# Fitting a two-helix minibinder to apolipoprotein D

How do you grip a surface on which aromatic and aliphatic side chains lie beside charged groups and open backbone? That is the problem posed by this site on cichlid apolipoprotein D, approached here with a 63-residue minibinder of two helices and a connecting loop. All structures and changes in binding are predicted, not measured.

Target: MSAVYLLLLLVPAISAQTFHWGACPTPNVQSNFTLQPYMGKWYEIEKLPDIFERGQCIREENTMMEDGTVQVLYSQVWDPQNHQGKRWYLEGTAKVIDPQEPAKLGVNFMSFLPNTPYWVLSTDYTNYSVVYSCKDVFGIFYFDFAWILARSPSLPPQIVDQAKQMLINEGIDISNMTPTDQSCSV

Starting binder: GIKDKVKALVEAVFEQASQQLAMLKEQAMDDDDDGEDLEEFVEDALSVLQENLKKVMEIVDEQ

Predicted complex (target, then binder):
């Protein structure tokens, strides 16, 4: 097996703050997850830092397709100088990888790359979602991502704190989690 | 040794990230379709990626 295949398995939205030794955590996921009520718009409230999410008003809009896959329309506003920055969009697809584990999706934005894990750890479908993604390299080191999502551009602080505690309880290091500016979403 | 192998794997991860960022302009679109904000975003992200590579290499060197 050539080194090229190993490189293709690496999906980066990497930050030094999310570099960890060892293998990925194996968190529990949302029990009895159903995909249809999860569809629609999710605003990003907080995240572990990643290279691709440097802007404001980050959101995804998920639409069920006829074949049972999900069209994902991801977008953010890039406005580092507060000069009416513009929203850019990225279209991708998501699907359930194993029907017996419906809360574990794979997301793909570039067809030549492997799917990125999108694991719904907890959601009530109508207010919040806690999402985790992780890839390790031979169990030696890993980079991970986590998101606290909401149906509105804001989420009550008590719910954010509960979401963070869920991540901590699953062995995920959230010390570098940072809020996403949603002021331009209203 | 092992440290050198870990560094090579980290470099490979960052090289793939750099390639994905460079291709983002072809996969994404903005509201006005002029591409200037997206190009600025990609340039900023590539600069930060290089800073992160240096920081991760320092962490690996400390082992």
């Amino acid at each position: 097996m050539s080194a090229v295949y190993l490189l293709l398995l690496l999906v980066p939205a990497i930050s030094a703050q999310t570099f960890h030794w060892g293998a990925c955590p194996t968190p529990n996921v949302q029990s009895n997850f159903t995909l249809q009520p999860y569809m629609g718009k999710w605003y990003e409230i907080e995240k572990l830092p990643d290279i691709f999410e440097r802007g404001q008003c980050i959101r995804e809009e998920n639409t069920m397709m006829e074949d049972g896959t999900v069209q994902v329309l991801y977008s953010q506003v890039w406005d580092p100088q507060n000069h009416q920055g513009k929203r850019w969009y990225l279209e991708g697809t998501a699907k359930v990888i194993d029907p017996q584990e419906p809360a574990k999706l794979g997301v793909n934005f570039m067809s030549f790359l492997p799917n990125t894990p999108y694991w719904v750890l907890s959601t009530d479908y109508t207010n919040y979602s806690v999402v985790y993604s992780c890839k390790d390299v031979f169990g030696i080191f890993y980079f991970d991502f986590a998101w606290i999502l909401a149906r509105s551009p804001s989420l009550p602080p008590q719910i954010v704190d509960q979401a963070k505690q869920m991540l901590i309880n699953e062995g995920i290091d959230i010390s570098n989690m940072t809020p996403t500016d949603q002021s331009c979403s209203v | 040794g092992i440290k050198d192998k870990v560094k090579a794997l980290v470099e490979a991860v960052f090289e793939q990230a750099s390639q994905q960022l460079a291709m983002l302009k072809e996969q994404a679109m903005d509201d006005d379709d002029d591409g200037e904000d997206l190009e600025e975003f990609v340039e900023d992200a590539l600069s930060v990626l290089q800073e992160n590579l240096k920081k991760v290499m320092e962490i690996v060197d400390e082992q």

Each round changes the template, meaning the best design so far, and is judged against it. Changes are always to the binder.

## The nonpolar faces of the helices

Problem 1. Is the V6Y variant predicted to bind more tightly or more loosely than the template?

Solution. Much more loosely. Binder V6, in helix 1, rests against target W21 and F141. Tyrosine may be too bulky there, though the variant cannot be placed reliably enough to tell.

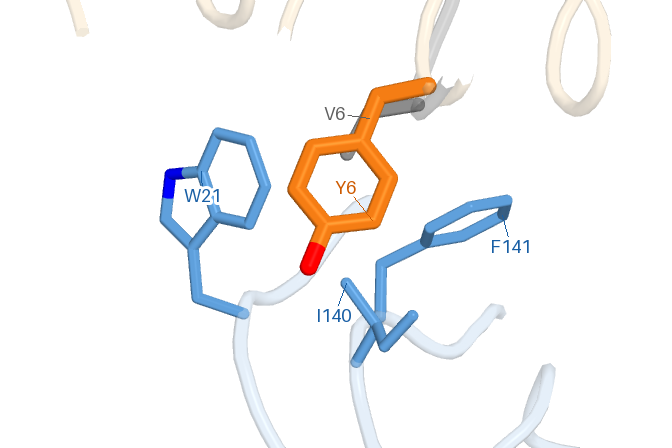
V6Y overlaid on the template's pose near target W21 and F141, with the old side chain gray, the new one orange and target residues blue. Only one of the repeated predictions is pictured each time, with dashes for its possible hydrogen bonds; some don't hold up in repeat predictions, and the text doesn't count them.

Problem 2. Would ordering V13I give me a better binder?

Solution. No, a far worse one is predicted. Binder V13, also in helix 1, touches target I14. Isoleucine adds just one carbon, yet the binding geometry becomes uncertain, which suggests little spare room.

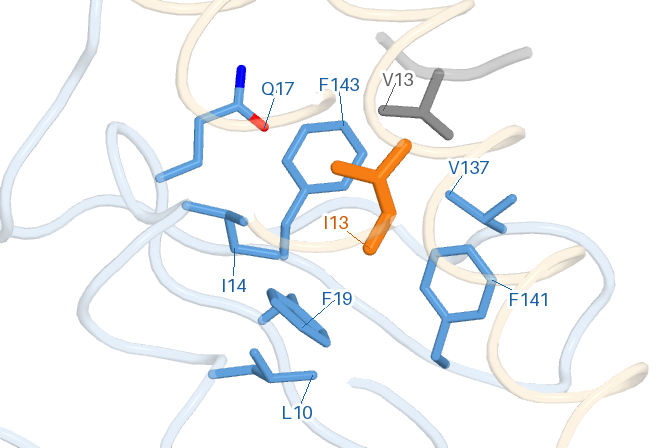
V13I with target I14, F141 and F143.

Problem 3. Are V6L and L9I together tolerated without loss of affinity?

Solution. No, predicted affinity falls sharply. Besides altering position 6, the pair reshapes binder L9, which nestles among target V137, F138 and F141. Both remain hydrophobic, but no dependable pose emerges, and neither change can be blamed alone.

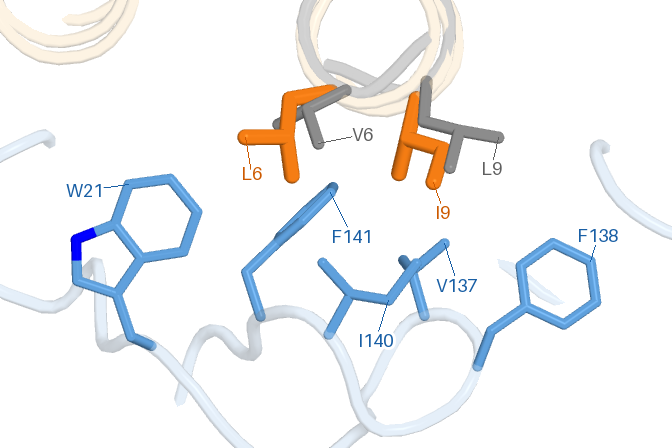
V6L and L9I overlaid on the template's pose near target W21, V137, F138 and F141.

Problem 4. Estimate whether F14I improves, impairs or maintains binding.

Solution. It likely impairs binding greatly. Binder F14, in helix 1, lies against target I14. The variant's placement is unclear, but a shorter, branched side chain may not replace the ring's broad surface.

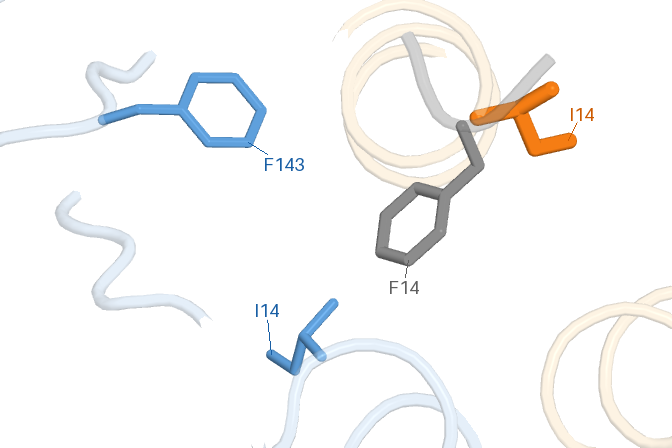
F14I with target I14 and F143.

Problem 5. With L9V, would the binder hold the target more firmly?

Solution. No, much less firmly in the prediction, and without a trustworthy pose. Valine may fall short of target V137, F138 and F141, and like isoleucine it suits a helix less well than leucine.

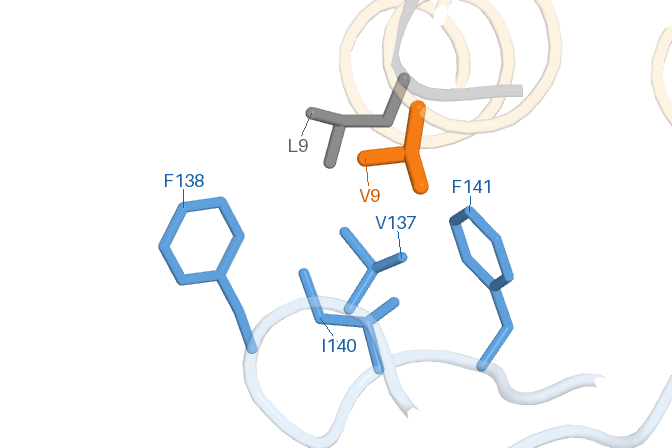
L9V overlaid on the template's pose near target V137, F138 and F141.

Problem 6. Do V13M and F41S together make a tighter or a looser binder?

Solution. Far looser, as modelled. Methionine lengthens the side chain facing target I14. Serine removes a helix 2 ring that contacts target F52, R54, Q76, W78 and W88. Either could be responsible, and the complex is too uncertain to interpret.

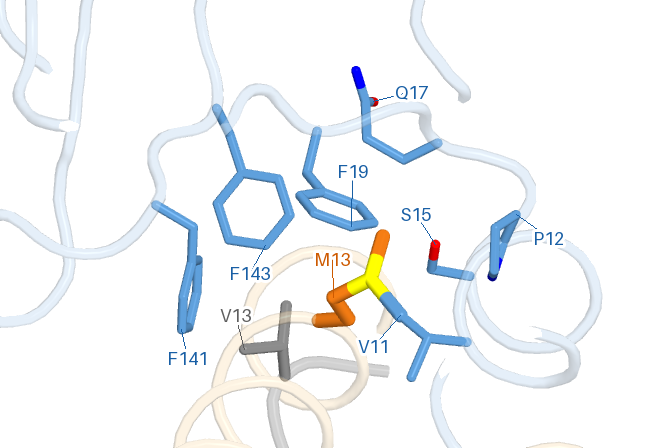
V13M with target Q17, F19, F141 and F143.

## The loop and helix 2

Problem 7. Would ordering D31E give me a better binder?

Solution. No, a worse one is expected. In the binder's loop, D31 pairs backbone to backbone with target R87. Glutamate keeps that bond and adds another to the same backbone, but the pose shifts. Binder V6 leaves target W21 and F141, and binder L9 leaves target V137. New contacts with target L7 and F52 apparently fail to compensate.

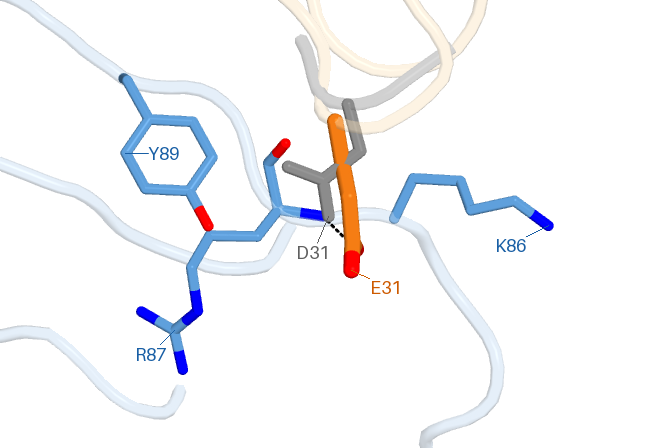
D31E with target K86, R87 and Y89.

Problem 8. Is F41W tolerated without loss of affinity?

Solution. No, predicted affinity drops. Tryptophan retains the phenylalanine's partners and adds hydrogen bonds with target R54 and Q76, while binder Q20 loses target M110. The contacts do not clearly explain the decline, though the larger ring may fit less comfortably.

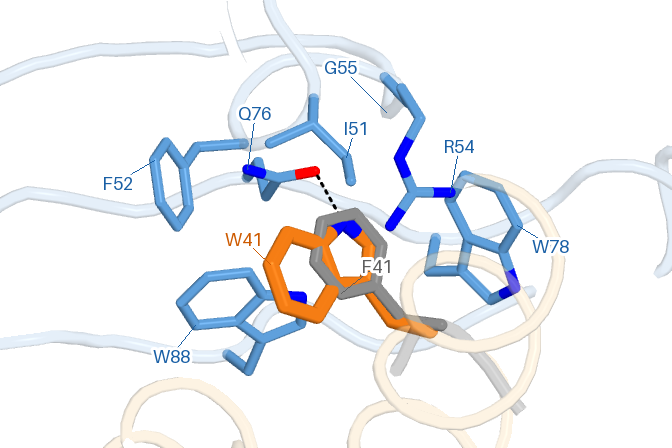
F41W with target F52, R54, Q76, W78 and W88.

## Along helix 1

Problem 9. Estimate whether M23A improves, impairs or maintains binding.

Solution. It likely improves binding, and the variant becomes the template. Binder M23 leans on target F112, whereas alanine only grazes target M110. Binder N52 gains contact with target A16, and binder D34 loses its salt bridge to target K86. These contacts offer no clear reason, but alanine favors helices and has no flexible side chain to immobilize.

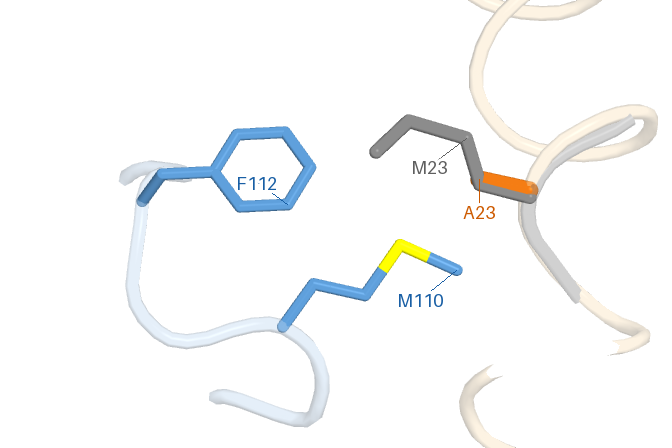
M23A with target M110 and F112.

Problem 10. With L9R, would the binder hold the target more firmly?

Solution. No, the computed grip is far weaker, and the pose is uncertain. Placing a charge among target V137, F138 and F141 is probably costly. Given L9V, this spot seems to need leucine's shape as well as its nonpolar character.

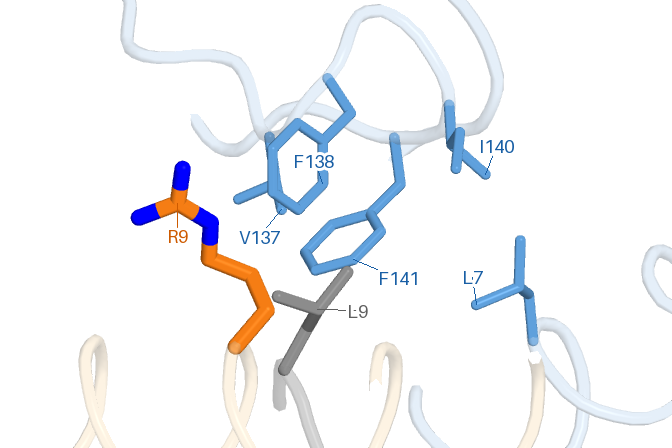
L9R with target V137, F138 and F141.

Problem 11. Do F14I and L21F together make a tighter or a looser binder?

Solution. Much looser by prediction, with no reliable placement. In this template, binder F14 touches target I14 and F143, and binder L21 meets target I51 and F52. Since F14I alone fared as badly earlier, the result says little about L21F.

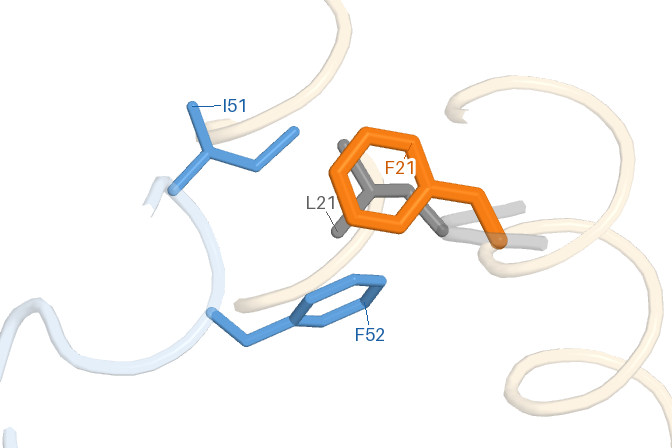
L21F with target I51 and F52.

Problem 12. Would ordering F14L with Q27Y give me a better binder?

Solution. No, a much worse one is predicted, its pose unresolved. Binder Q27, which touches target M110, becomes bulkier, and position 14 again loses its ring. That fits a need for phenylalanine, but the tyrosine could also contribute.

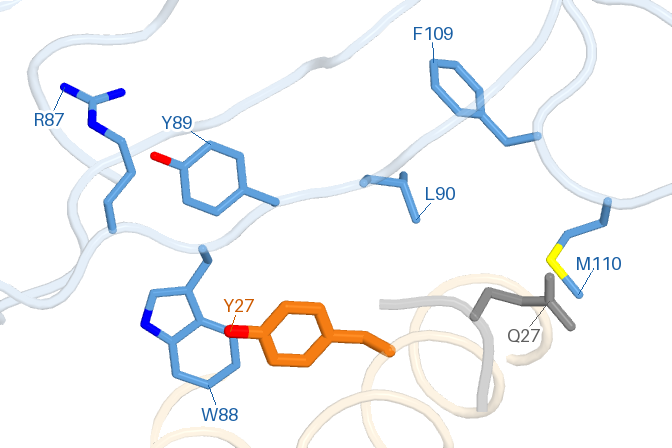
Q27Y with target Y89, L90 and M110.

Problem 13. Is Q16E tolerated without loss of affinity?

Solution. No, modelled affinity declines. Binder Q16 touches target L8, while glutamate touches target V11 instead, and binder V13 picks up target L7. These nonpolar neighbors may suit a neutral amide better than a charge.

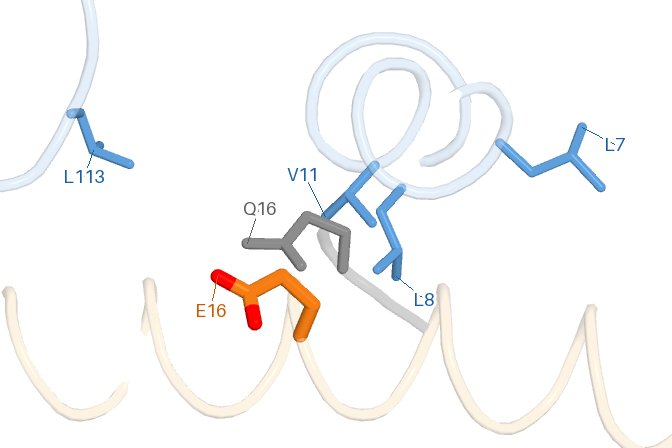
Q16E with target L7, L8 and V11.

## The loop and the polar contacts

Problem 14. Estimate whether D30P improves, impairs or maintains binding.

Solution. It likely improves binding, and joins M23A in the template. Aspartate and proline both only brush target R87 and W88, but binder D31 now also contacts target Y89. Proline may stiffen the loop in a shape that pairs with this target strand.

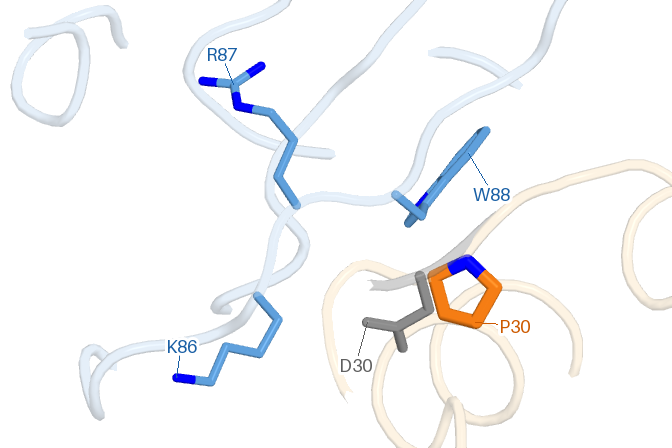
D30P with target K86, R87 and W88.

Problem 15. With A17R and N52E, would the binder hold the target more firmly?

Solution. Yes, the prediction is a firmer hold, and both are carried forward. In helix 1, binder A17 scarcely reaches target I14, whereas arginine hydrogen-bonds to target Q17. In helix 2, binder E52 keeps asparagine's bond to the backbone of target A16 but gives up target S15. Binder V13 trades target I14 for F143, binder F14 also leaves target I14, and binder A45 gains target I51. The new hydrogen bond may help, but neither change is tested alone.

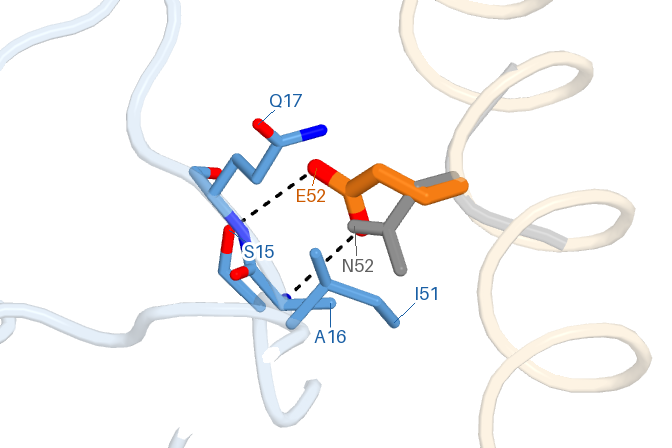
N52E with target S15, A16 and Q17.

Problem 16. Is the K55N variant a tighter or a looser binder?

Solution. Neither; predicted affinity is about the same, so the template stays. Binder K55, in helix 2, hydrogen-bonds to the backbone of target I14. The shorter asparagine makes no lasting contact, and binder E52 loses its bond to target A16. These bonds may be worth little because water competes for them.

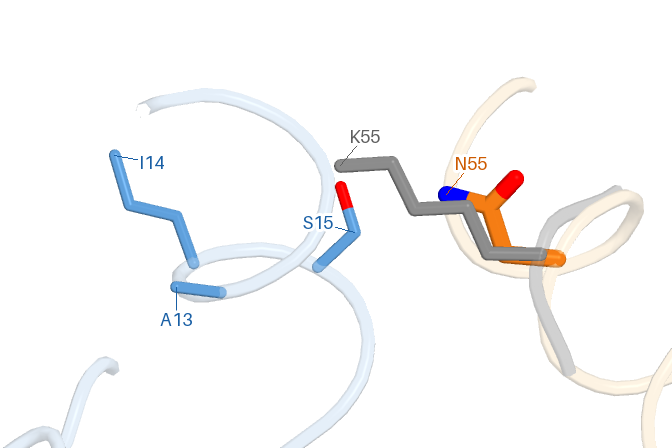
K55N with target A13, I14 and S15.

## The whole interface

The best design carries A17R, M23A, D30P and N52E. Its interface is modelled with confidence, and it is predicted to bind far better than the starting design.

Final binder: GIKDKVKALVEAVFEQRSQQLAALKEQAMPDDDDGEDLEEFVEDALSVLQEELKKVMEIVDEQ

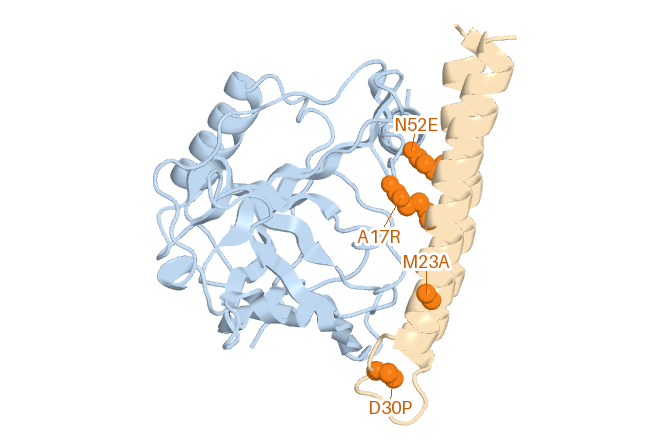
The final complex, with the target pale blue, the binder pale orange and side chains that differ from the start shown as orange spheres.

The predictions favor closely fitted nonpolar side chains on helix 1: binder V6, L9, V13 and F14 against the target patch of W21, V137, F138, F141 and F143. On helix 2, they favor F41 over tryptophan beside target F52, W78 and W88. Binder L24 and L38 on target W88, V56 and I59 on target F19, and the salt bridge from binder D44 to target R54 also appear in the model, but are untested.

Around that core, the predictions favor a small residue at binder position 23, proline at 30, aspartate at 31 pairing with the backbone of target R87, and the long polar side chains R17 and E52 together. Binder position 55 appears forgiving. They disfavor resizing the core side chains, adding charge at positions 9 or 16, and treating an extra hydrogen bond as a gain in itself.